Mutating an antibody Fv against a Butyrivibrio iron chaperone

The target was an iron chaperone from an unclassified Butyrivibrio, possibly a single domain of it: MLNIERCPRNAYREGKCMTITDFINLQSDPKIKEILNDVYKTIREAIPDAEECISWNMPTFRKGKNIIHFAPAKKHLGIYPGPDAIEAFAGRLTDFNTSKGAIQFPYNKEIPYELIAEIAKWSYEQNAVE

The starting Fv, numbered sequentially along each chain: VH: EVQLVESGGGLVKPGGSLKLSCTASGFTFSDHGMSWVRQTPEKRLEWVAFISSSGSDTYYPDTVKGRFTISRDNAENTLYLQMSSLKSEDTAIYYCARDHFDLMDYWGLGTTLTVSS VL: DIQMTQSPSSLSASLGGRVTITCKASQDIENYLAWYQHKPGKGPRLLIHYTSMLAPGIPSRFSGSGSGRDYSFSISNLEPEDVATYYCLQGYEDWSFGAGTKLELK

In silico complex, binder last:
Amino acid sequence: MLNIERCPRNAYREGKCMTITDFINLQSDPKIKEILNDVYKTIREAIPDAEECISWNMPTFRKGKNIIHFAPAKKHLGIYPGPDAIEAFAGRLTDFNTSKGAIQFPYNKEIPYELIAEIAKWSYEQNAVE
Amino acid sequence: EVQLVESGGGLVKPGGSLKLSCTASGFTFSDHGMSWVRQTPEKRLEWVAFISSSGSDTYYPDTVKGRFTISRDNAENTLYLQMSSLKSEDTAIYYCARDHFDLMDYWGLGTTLTVSS
Amino acid sequence: DIQMTQSPSSLSASLGGRVTITCKASQDIENYLAWYQHKPGKGPRLLIHYTSMLAPGIPSRFSGSGSGRDYSFSISNLEPEDVATYYCLQGYEDWSFGAGTKLELK
């Protein structure tokens, strides 16, 4: 149904919401764009049953509730898996800047995609609602 | 430059009706959901209505459900709030706000509704 | 519905100083909290979303923190233009606002 333009609290275009790919394509810096595409693929493969959206101005994976966000900052990739995930992974995050809800991965260092995948999968298993 | 301009406020007796308008410019209006939020005389902010970008979905809190109707005309870049069965507690400054990814990121200047005998 | 308890209701501080405002939610809101600045005759202005993220164009002297039910907002190096009423907003379920904090300068 091309006329069903439902995306709660989001803009609609031609019967669909803005996608994570649309968000990434708005980035002007090719290095940041490449990193965001790699993060997107990594999380999508880790939690393939999650729905994709933009929420709170961030690429978002959701299953009943928000599972994980990611977003570019000026000098780092932000990963926002929620405070329980950051607490659970604290021992593997000692080399990175963290807060109760956020992890910073500097662009000038290698991005640990496998760790991001593990965090995403953990958050999905703890928080997904059918 | 994003601009939202509300109009149509005024003095109304209890039980009366009034329709507010909000004209949008500086962005693609049809790409965004919109909300109405009011500020009471006690300076409290209360969300009162939301409409999706196409107009197909609307949401209201229980306090106004059945009395207020949010609508939009995307061809005219205009948001509306039709209010009926007005009560004294509906007295407020009414703002329209642009929704951008579950955030109200730009608000208008407001228009005042006074409901008084 | 989610109740937001904002404190203090008003405060007074000196230019160049620092203030902190708090909001406590009636349940866990999972960092879905925003802060708004409201000046008379103008619409509210989004300052911070998702607890700590600055909105575009907002200077870094504004900051936010918190998790669960407990959230804080701070302004450092206070300037005259910071005289306003500040509101928190939870966006976890059916938007609801704190009662506001009126900031005045000495």

All structures and binding changes here were computed predictions, not experimental observations.

Design 1. Checked VH D102P in silico; it looked like a major downgrade from the starting Fv, the first incumbent. Asp102, in CDR-H3, had hydrogen-bonded to target Ser55 and formed a salt bridge with target Arg62. Proline could do neither, and the mutant had no reliable docked position. Its ring may also have distorted the loop.

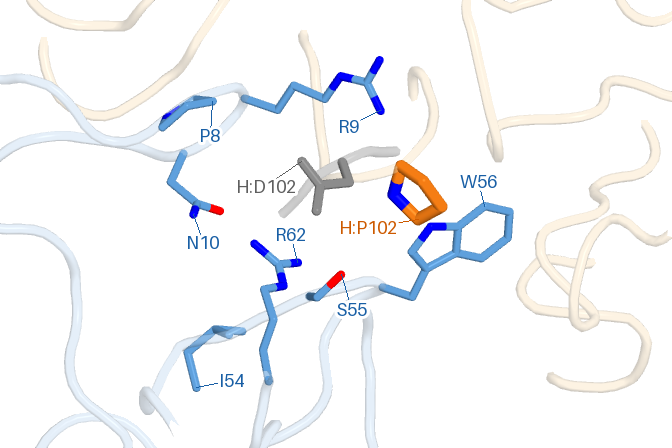
VH D102P overlaid on the earlier pose near target Ser55, Trp56 and Arg62, with the old side chain gray, the new one orange and target residues blue. Throughout, dashed lines are the polar contacts of just the one model drawn; the discussion ignores those that don't recur across predictions.

Design 2. Per the model, binding after VL G91F moved sharply downward relative to the incumbent. Gly91, in CDR-L3, had just grazed target Trp56, and with phenylalanine the complex became uncertain. Glycine's lack of a side chain probably left room that the target's indole ring needed.

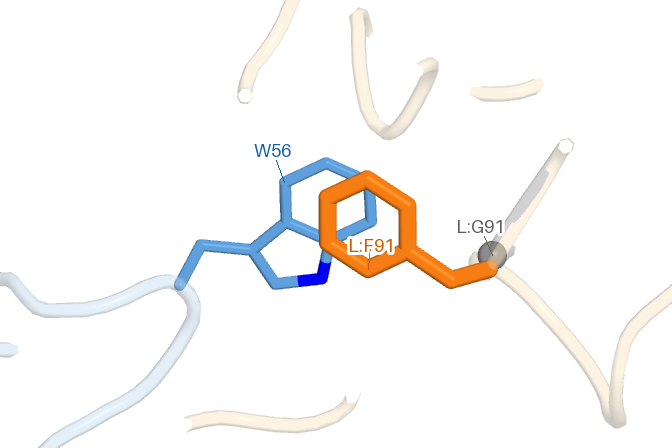
VL G91F overlaid on the earlier pose beside target Trp56.

Design 3. The mutation was VL L33F, and the predicted outcome was essentially no change. Leucine and phenylalanine both only brushed target Trp56, suggesting that this CDR-L1 position contributed little directly. The Fv settled differently and VH Asp31 lost its contact and salt bridge with target Arg13, apparently without net cost. The incumbent stayed.

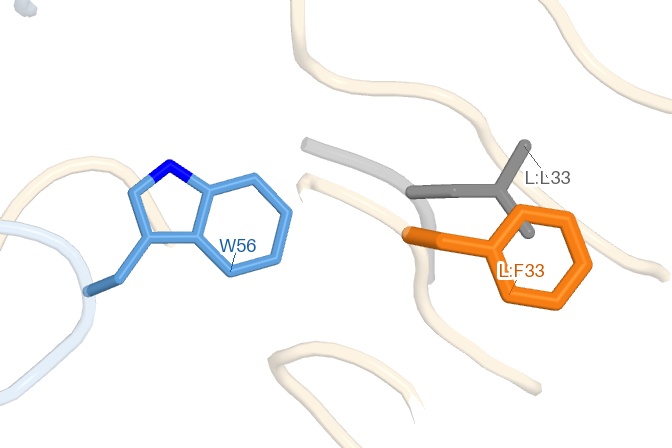
VL L33F beside target Trp56.

Design 4. With VH D31L, VH L103H and VL Y50N present, the Fv's hold was predicted to loosen greatly. VH Asp31 had paired with target Arg13, VH Leu103 had leaned against target Trp56, and VL Tyr50 had lain against target Trp56, Met58 and Tyr80. No dependable complex emerged. More polar side chains around this greasy patch were a plausible cause, but no single mutation could be blamed.

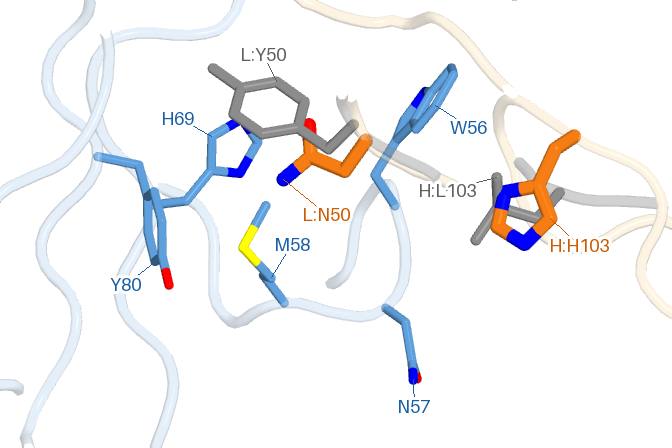
VL Y50N and VH L103H overlaid on the earlier pose near target Trp56, Met58 and Tyr80.

Design 5. Run in silico, VL Y32R looked like a severe downgrade. Tyr32, in CDR-L1, had done double duty, resting against target Trp56, Asn66 and His69 while hydrogen-bonding to Asn66 and His69. The arginine mutant could not be placed with confidence. A flexible, charged chain probably could not reproduce a flat ring with a precisely held hydroxyl.

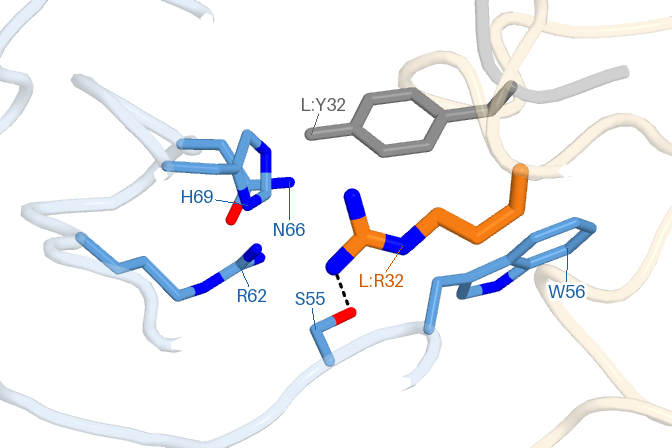
VL Y32R near target Trp56, Arg62, Asn66 and His69.

Design 6. According to the model, VL A34D sent binding far below the incumbent's. The methyl group of Ala34 had sat against target Trp56, whereas aspartate left the binding mode unresolved. Burying a larger, charged group beside an indole likely meant both crowding and the cost of stripping away its water.

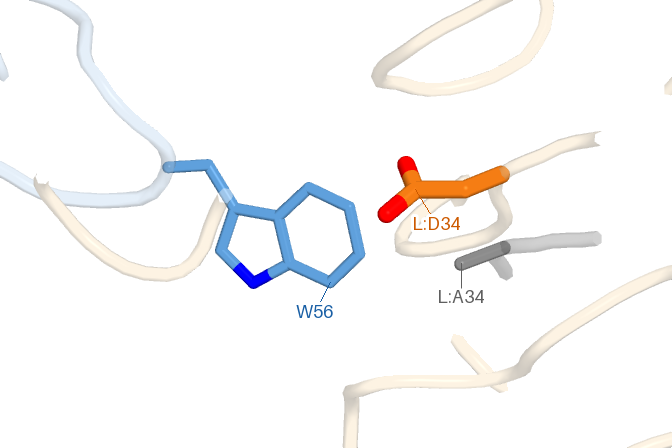
VL A34D beside target Trp56.

Design 7. VH D31S, H32Y and F101L went in together, and the computed outcome was a decline. VH Asp31 had paired with target Arg13, and VH His32 had skimmed target Ala11. VH Phe101 had nestled against target Met18, Ile54 and Asn57, with a backbone-to-backbone hydrogen bond to target Trp56. The mutant's placement was uncertain. Leucine may have underfilled the phenylalanine's site, though that was never tested alone.

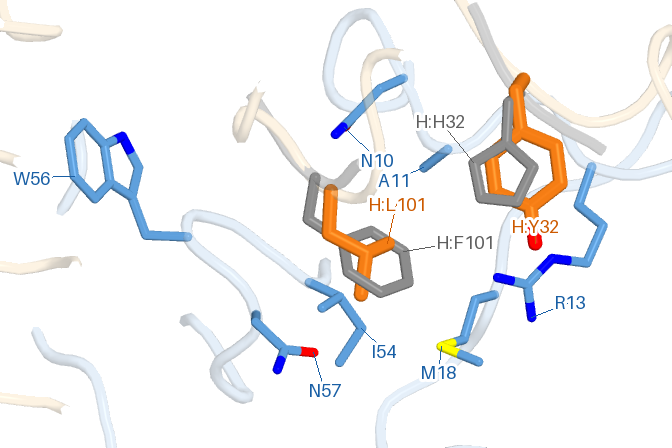
VH F101L and H32Y near target Ala11, Met18, Ile54, Trp56 and Asn57.

Design 8. Given VL L33W, Y50T and D94E, the hold was expected to loosen markedly. VL Leu33 and Asp94 had made only glancing contact with target Trp56 and Arg9, respectively, and no trustworthy arrangement replaced the old one. As in design 4, VL Tyr50 lost the ring that covered target Trp56, Met58 and Tyr80. That made it a suspect, although the bulky tryptophan could also have interfered.

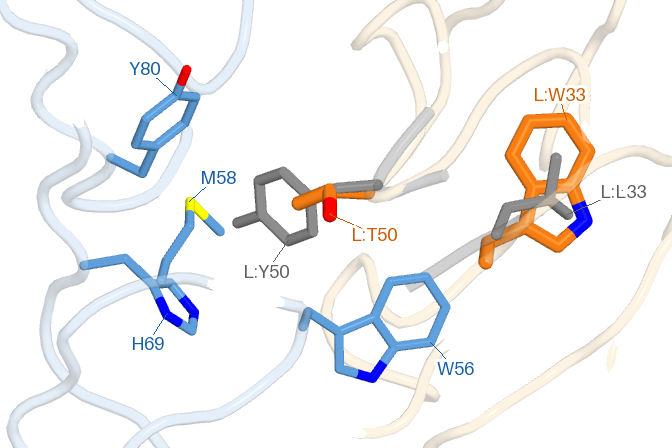
VL Y50T and L33W near target Trp56, Met58, His69 and Tyr80.

Design 9. Checked VH D99E, VH L103W and VL L33R in silico; the set looked like a big step down. VH Asp99 had lightly touched target Arg9 and Asn10, while both leucines had bordered target Trp56, VH Leu103 more closely. The model found no convincing complex. Extra bulk or charge around that tryptophan could have been responsible, but the effects were inseparable.

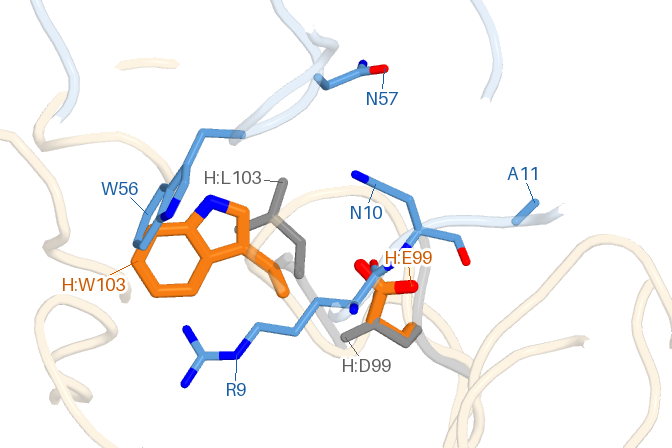
VH D99E and L103W overlaid on the earlier pose near target Arg9, Asn10 and Trp56.

Design 10. Per the model, binding after VL W95E moved neither up nor down. Trp95, in CDR-L3, had lain against target Arg9, but glutamate found no lasting partner despite its complementary charge. The Fv repositioned, VH Asp31 let go of target Arg13, and VH Ser54 gained hydrogen bonding to target Glu14. These changes may have offset one another, and the incumbent stayed.

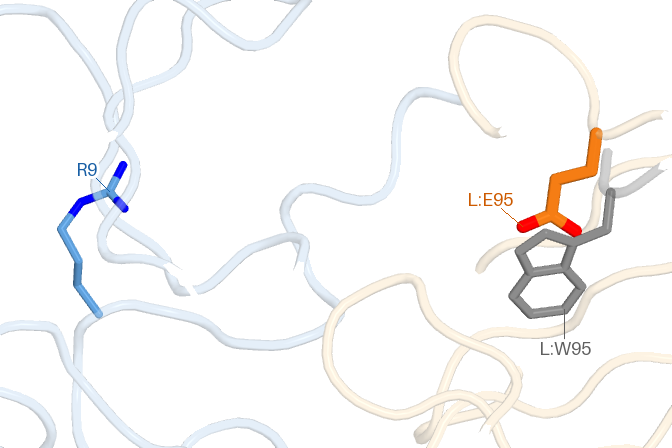
VL W95E near target Arg9.

Design 11. The next mutation was VL W95L, with little change in predicted binding. Leucine met target Leu2 in place of Arg9, a reasonable hydrophobic pairing that did not unseat the incumbent. With both glutamate and leucine tolerated, the tryptophan's contact appeared dispensable.

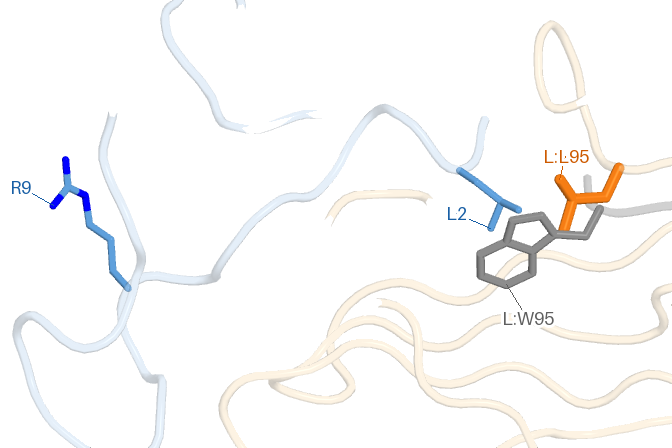
VL W95L near target Leu2 and Arg9.

Design 12. Provided VH S52T, VH Y59R and VL D94V were present, the hold was predicted to tighten. Neither CDR-H2 position had a consistent target contact before or after, and VL residue 94 traded a faint touch on target Arg9 for one on Leu2. Elsewhere, the framework residue VL His49 gained a hydrogen bond to target Asn57, while VH Asp31 lost target Arg13. The benefit may have been indirect and could not be assigned to one mutation. All three were kept in the new incumbent.

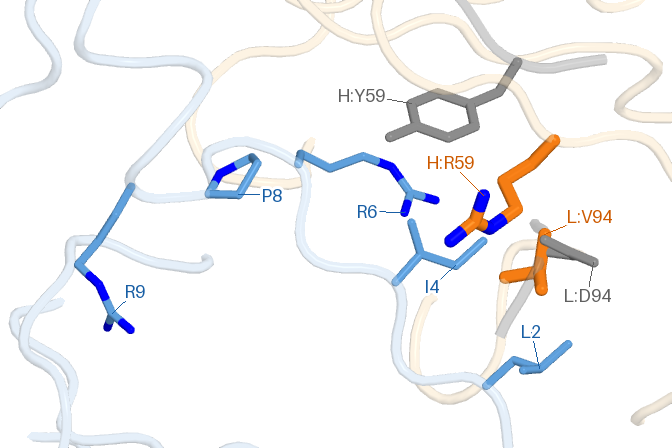
VH Y59R and VL D94V near target Leu2, Ile4, Arg6 and Arg9.

Design 13. Checked VL T51A in silico; it looked like an upgrade. Neither threonine nor alanine held a contact with the target, but the Fv adjusted its seating and neighboring VL Tyr50 picked up target His69. Removing a branched side chain may have let CDR-L2 settle more snugly. This became the incumbent.

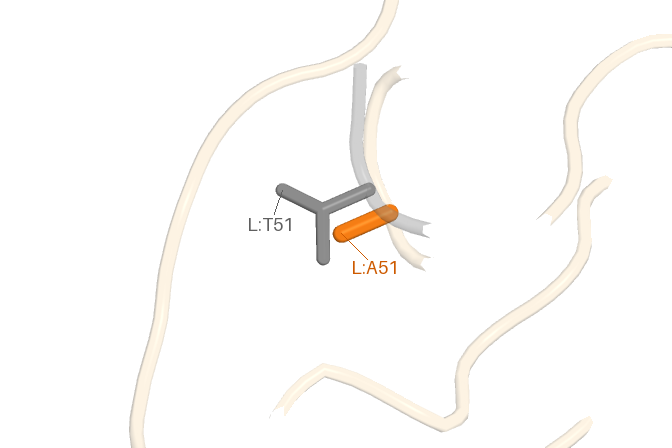
VL T51A, with no target residue close enough to be drawn.

Design 14. In the model, VH D57L moved binding steeply downward. Neither aspartate nor leucine engaged the target consistently from this CDR-H2 position, yet the hydrogen bond from VL His49 to target Asn57 disappeared. The local contacts did not explain so large a drop, and the mutation was discarded.

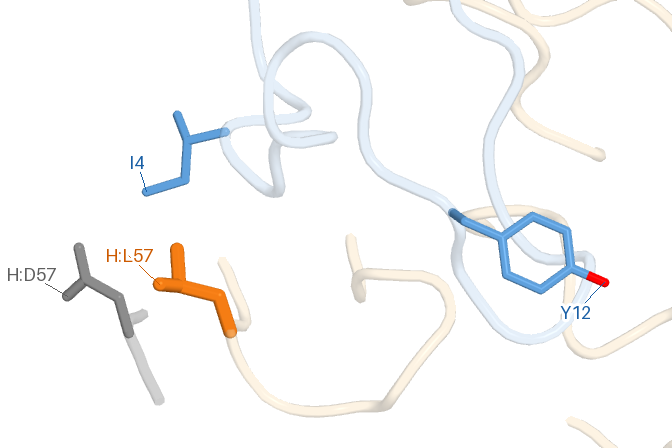
VH D57L near target Ile4 and Tyr12.

Design 15. The mutation was VL Y50F, and the computed outcome was an improvement. Phenylalanine kept the tyrosine's contacts with target Trp56, Met58, His69 and Tyr80. The hydroxyl had shown no hydrogen bond to the target, so removing it may have avoided burying an unpaired polar group. Unlike the asparagine and threonine tried earlier in combinations, phenylalanine preserved the ring. It joined the incumbent.

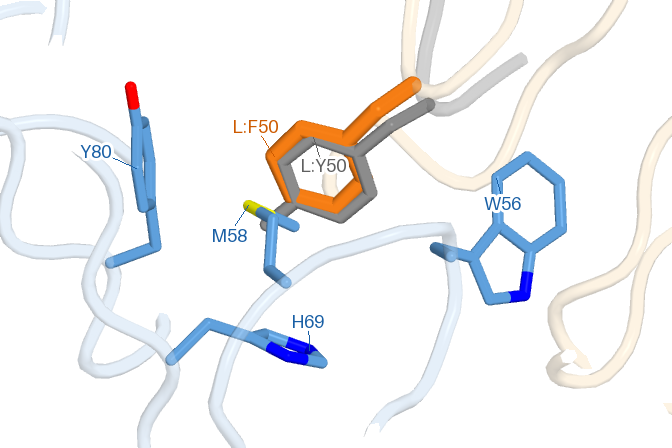
VL Y50F against target Trp56, Met58, His69 and Tyr80.

Design 16. With VH T52K present, the predicted hold stayed about the same. In the incumbent, Thr52 had by now come to rest against target Ile4 and Glu5, whereas lysine only skimmed target Asn3 and formed no salt bridge with Glu5. The Fv moved, and VH Asp31 lost a contact it had acquired with target Lys16. This edge of the interface seemed adaptable, and threonine was retained.

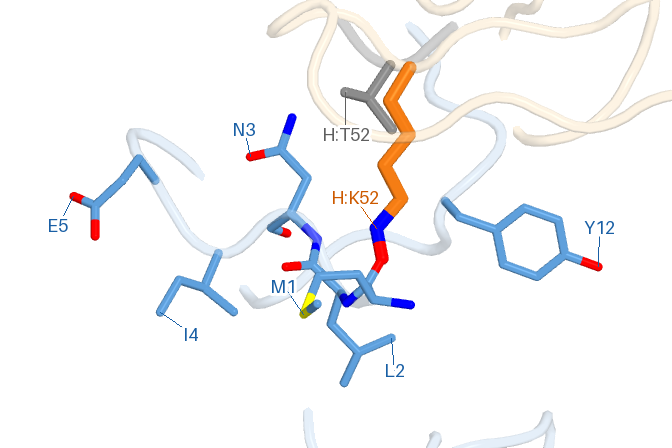
VH T52K near target Asn3, Ile4 and Glu5.

Design 17. Tested in silico, VL Y32M looked like a drastic downgrade. Tyr32 had still been pressing against target Trp56 and His69 and hydrogen-bonding to target Asn66 and His69, and methionine gave no credible docking. Together with the arginine result, this suggested that neither a polar tip nor a hydrophobic chain could replace tyrosine's combination of ring and hydroxyl.

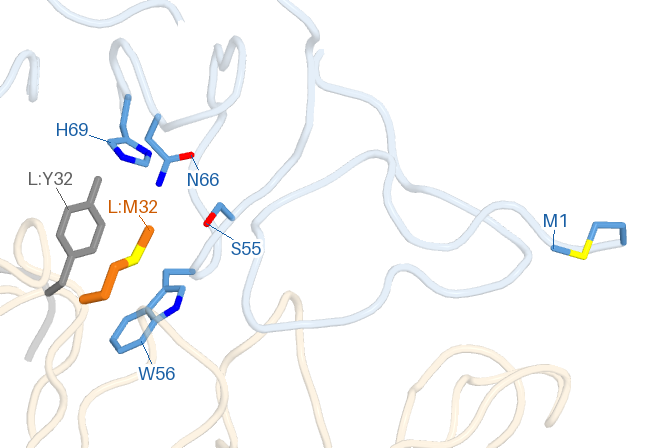
VL Y32M near target Trp56, Asn66 and His69.

Design 15 was the overall best, carrying VH S52T and Y59R plus VL Y50F, T51A and D94V. It had a confidently modelled interface and far better predicted binding than the starting Fv.

Its sequence: VH: EVQLVESGGGLVKPGGSLKLSCTASGFTFSDHGMSWVRQTPEKRLEWVAFITSSGSDTRYPDTVKGRFTISRDNAENTLYLQMSSLKSEDTAIYYCARDHFDLMDYWGLGTTLTVSS VL: DIQMTQSPSSLSASLGGRVTITCKASQDIENYLAWYQHKPGKGPRLLIHFASMLAPGIPSRFSGSGSGRDYSFSISNLEPEDVATYYCLQGYEVWSFGAGTKLELK

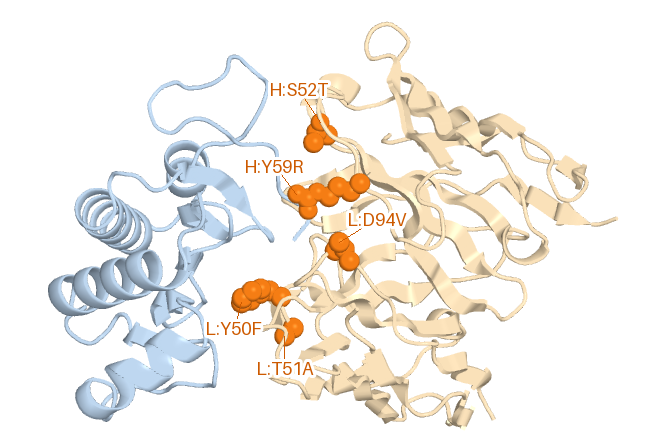
The whole final complex, with the target pale blue, the Fv pale orange and side chains that differ from the start as orange spheres.

What the predictions favored above all was a close, uncharged fit around target Trp56, lined by VH Leu103 and VL Tyr32, Ala34, His49 and Phe50. VL positions 34 and 91 appeared to need small residues. VL position 50 did best with a plain aromatic ring, which joined VL Met53 in covering target Met58 and Tyr80. On the CDR-H3 side, Phe101 supplied a hydrophobic ring against target Met18 and Ile54 and a backbone hydrogen bond to Trp56.

The favored polar groups had specific partners: VH Asp102 with target Ser55 and Arg62, VL Tyr32 with target Asn66 and His69, and VL His49 with target Asn57 and the Trp56 backbone. Outside the core, the predictions preferred alanine at VL 51 and aspartate over leucine at VH 57, which contacted target Ile4 in the final complex. VL 95, VH 52 and the salt bridge to target Arg13 left more freedom. The things to avoid, by these predictions, were bulk or charge crowded against target Trp56, proline at VH 102, and giving up the tyrosine at VL 32.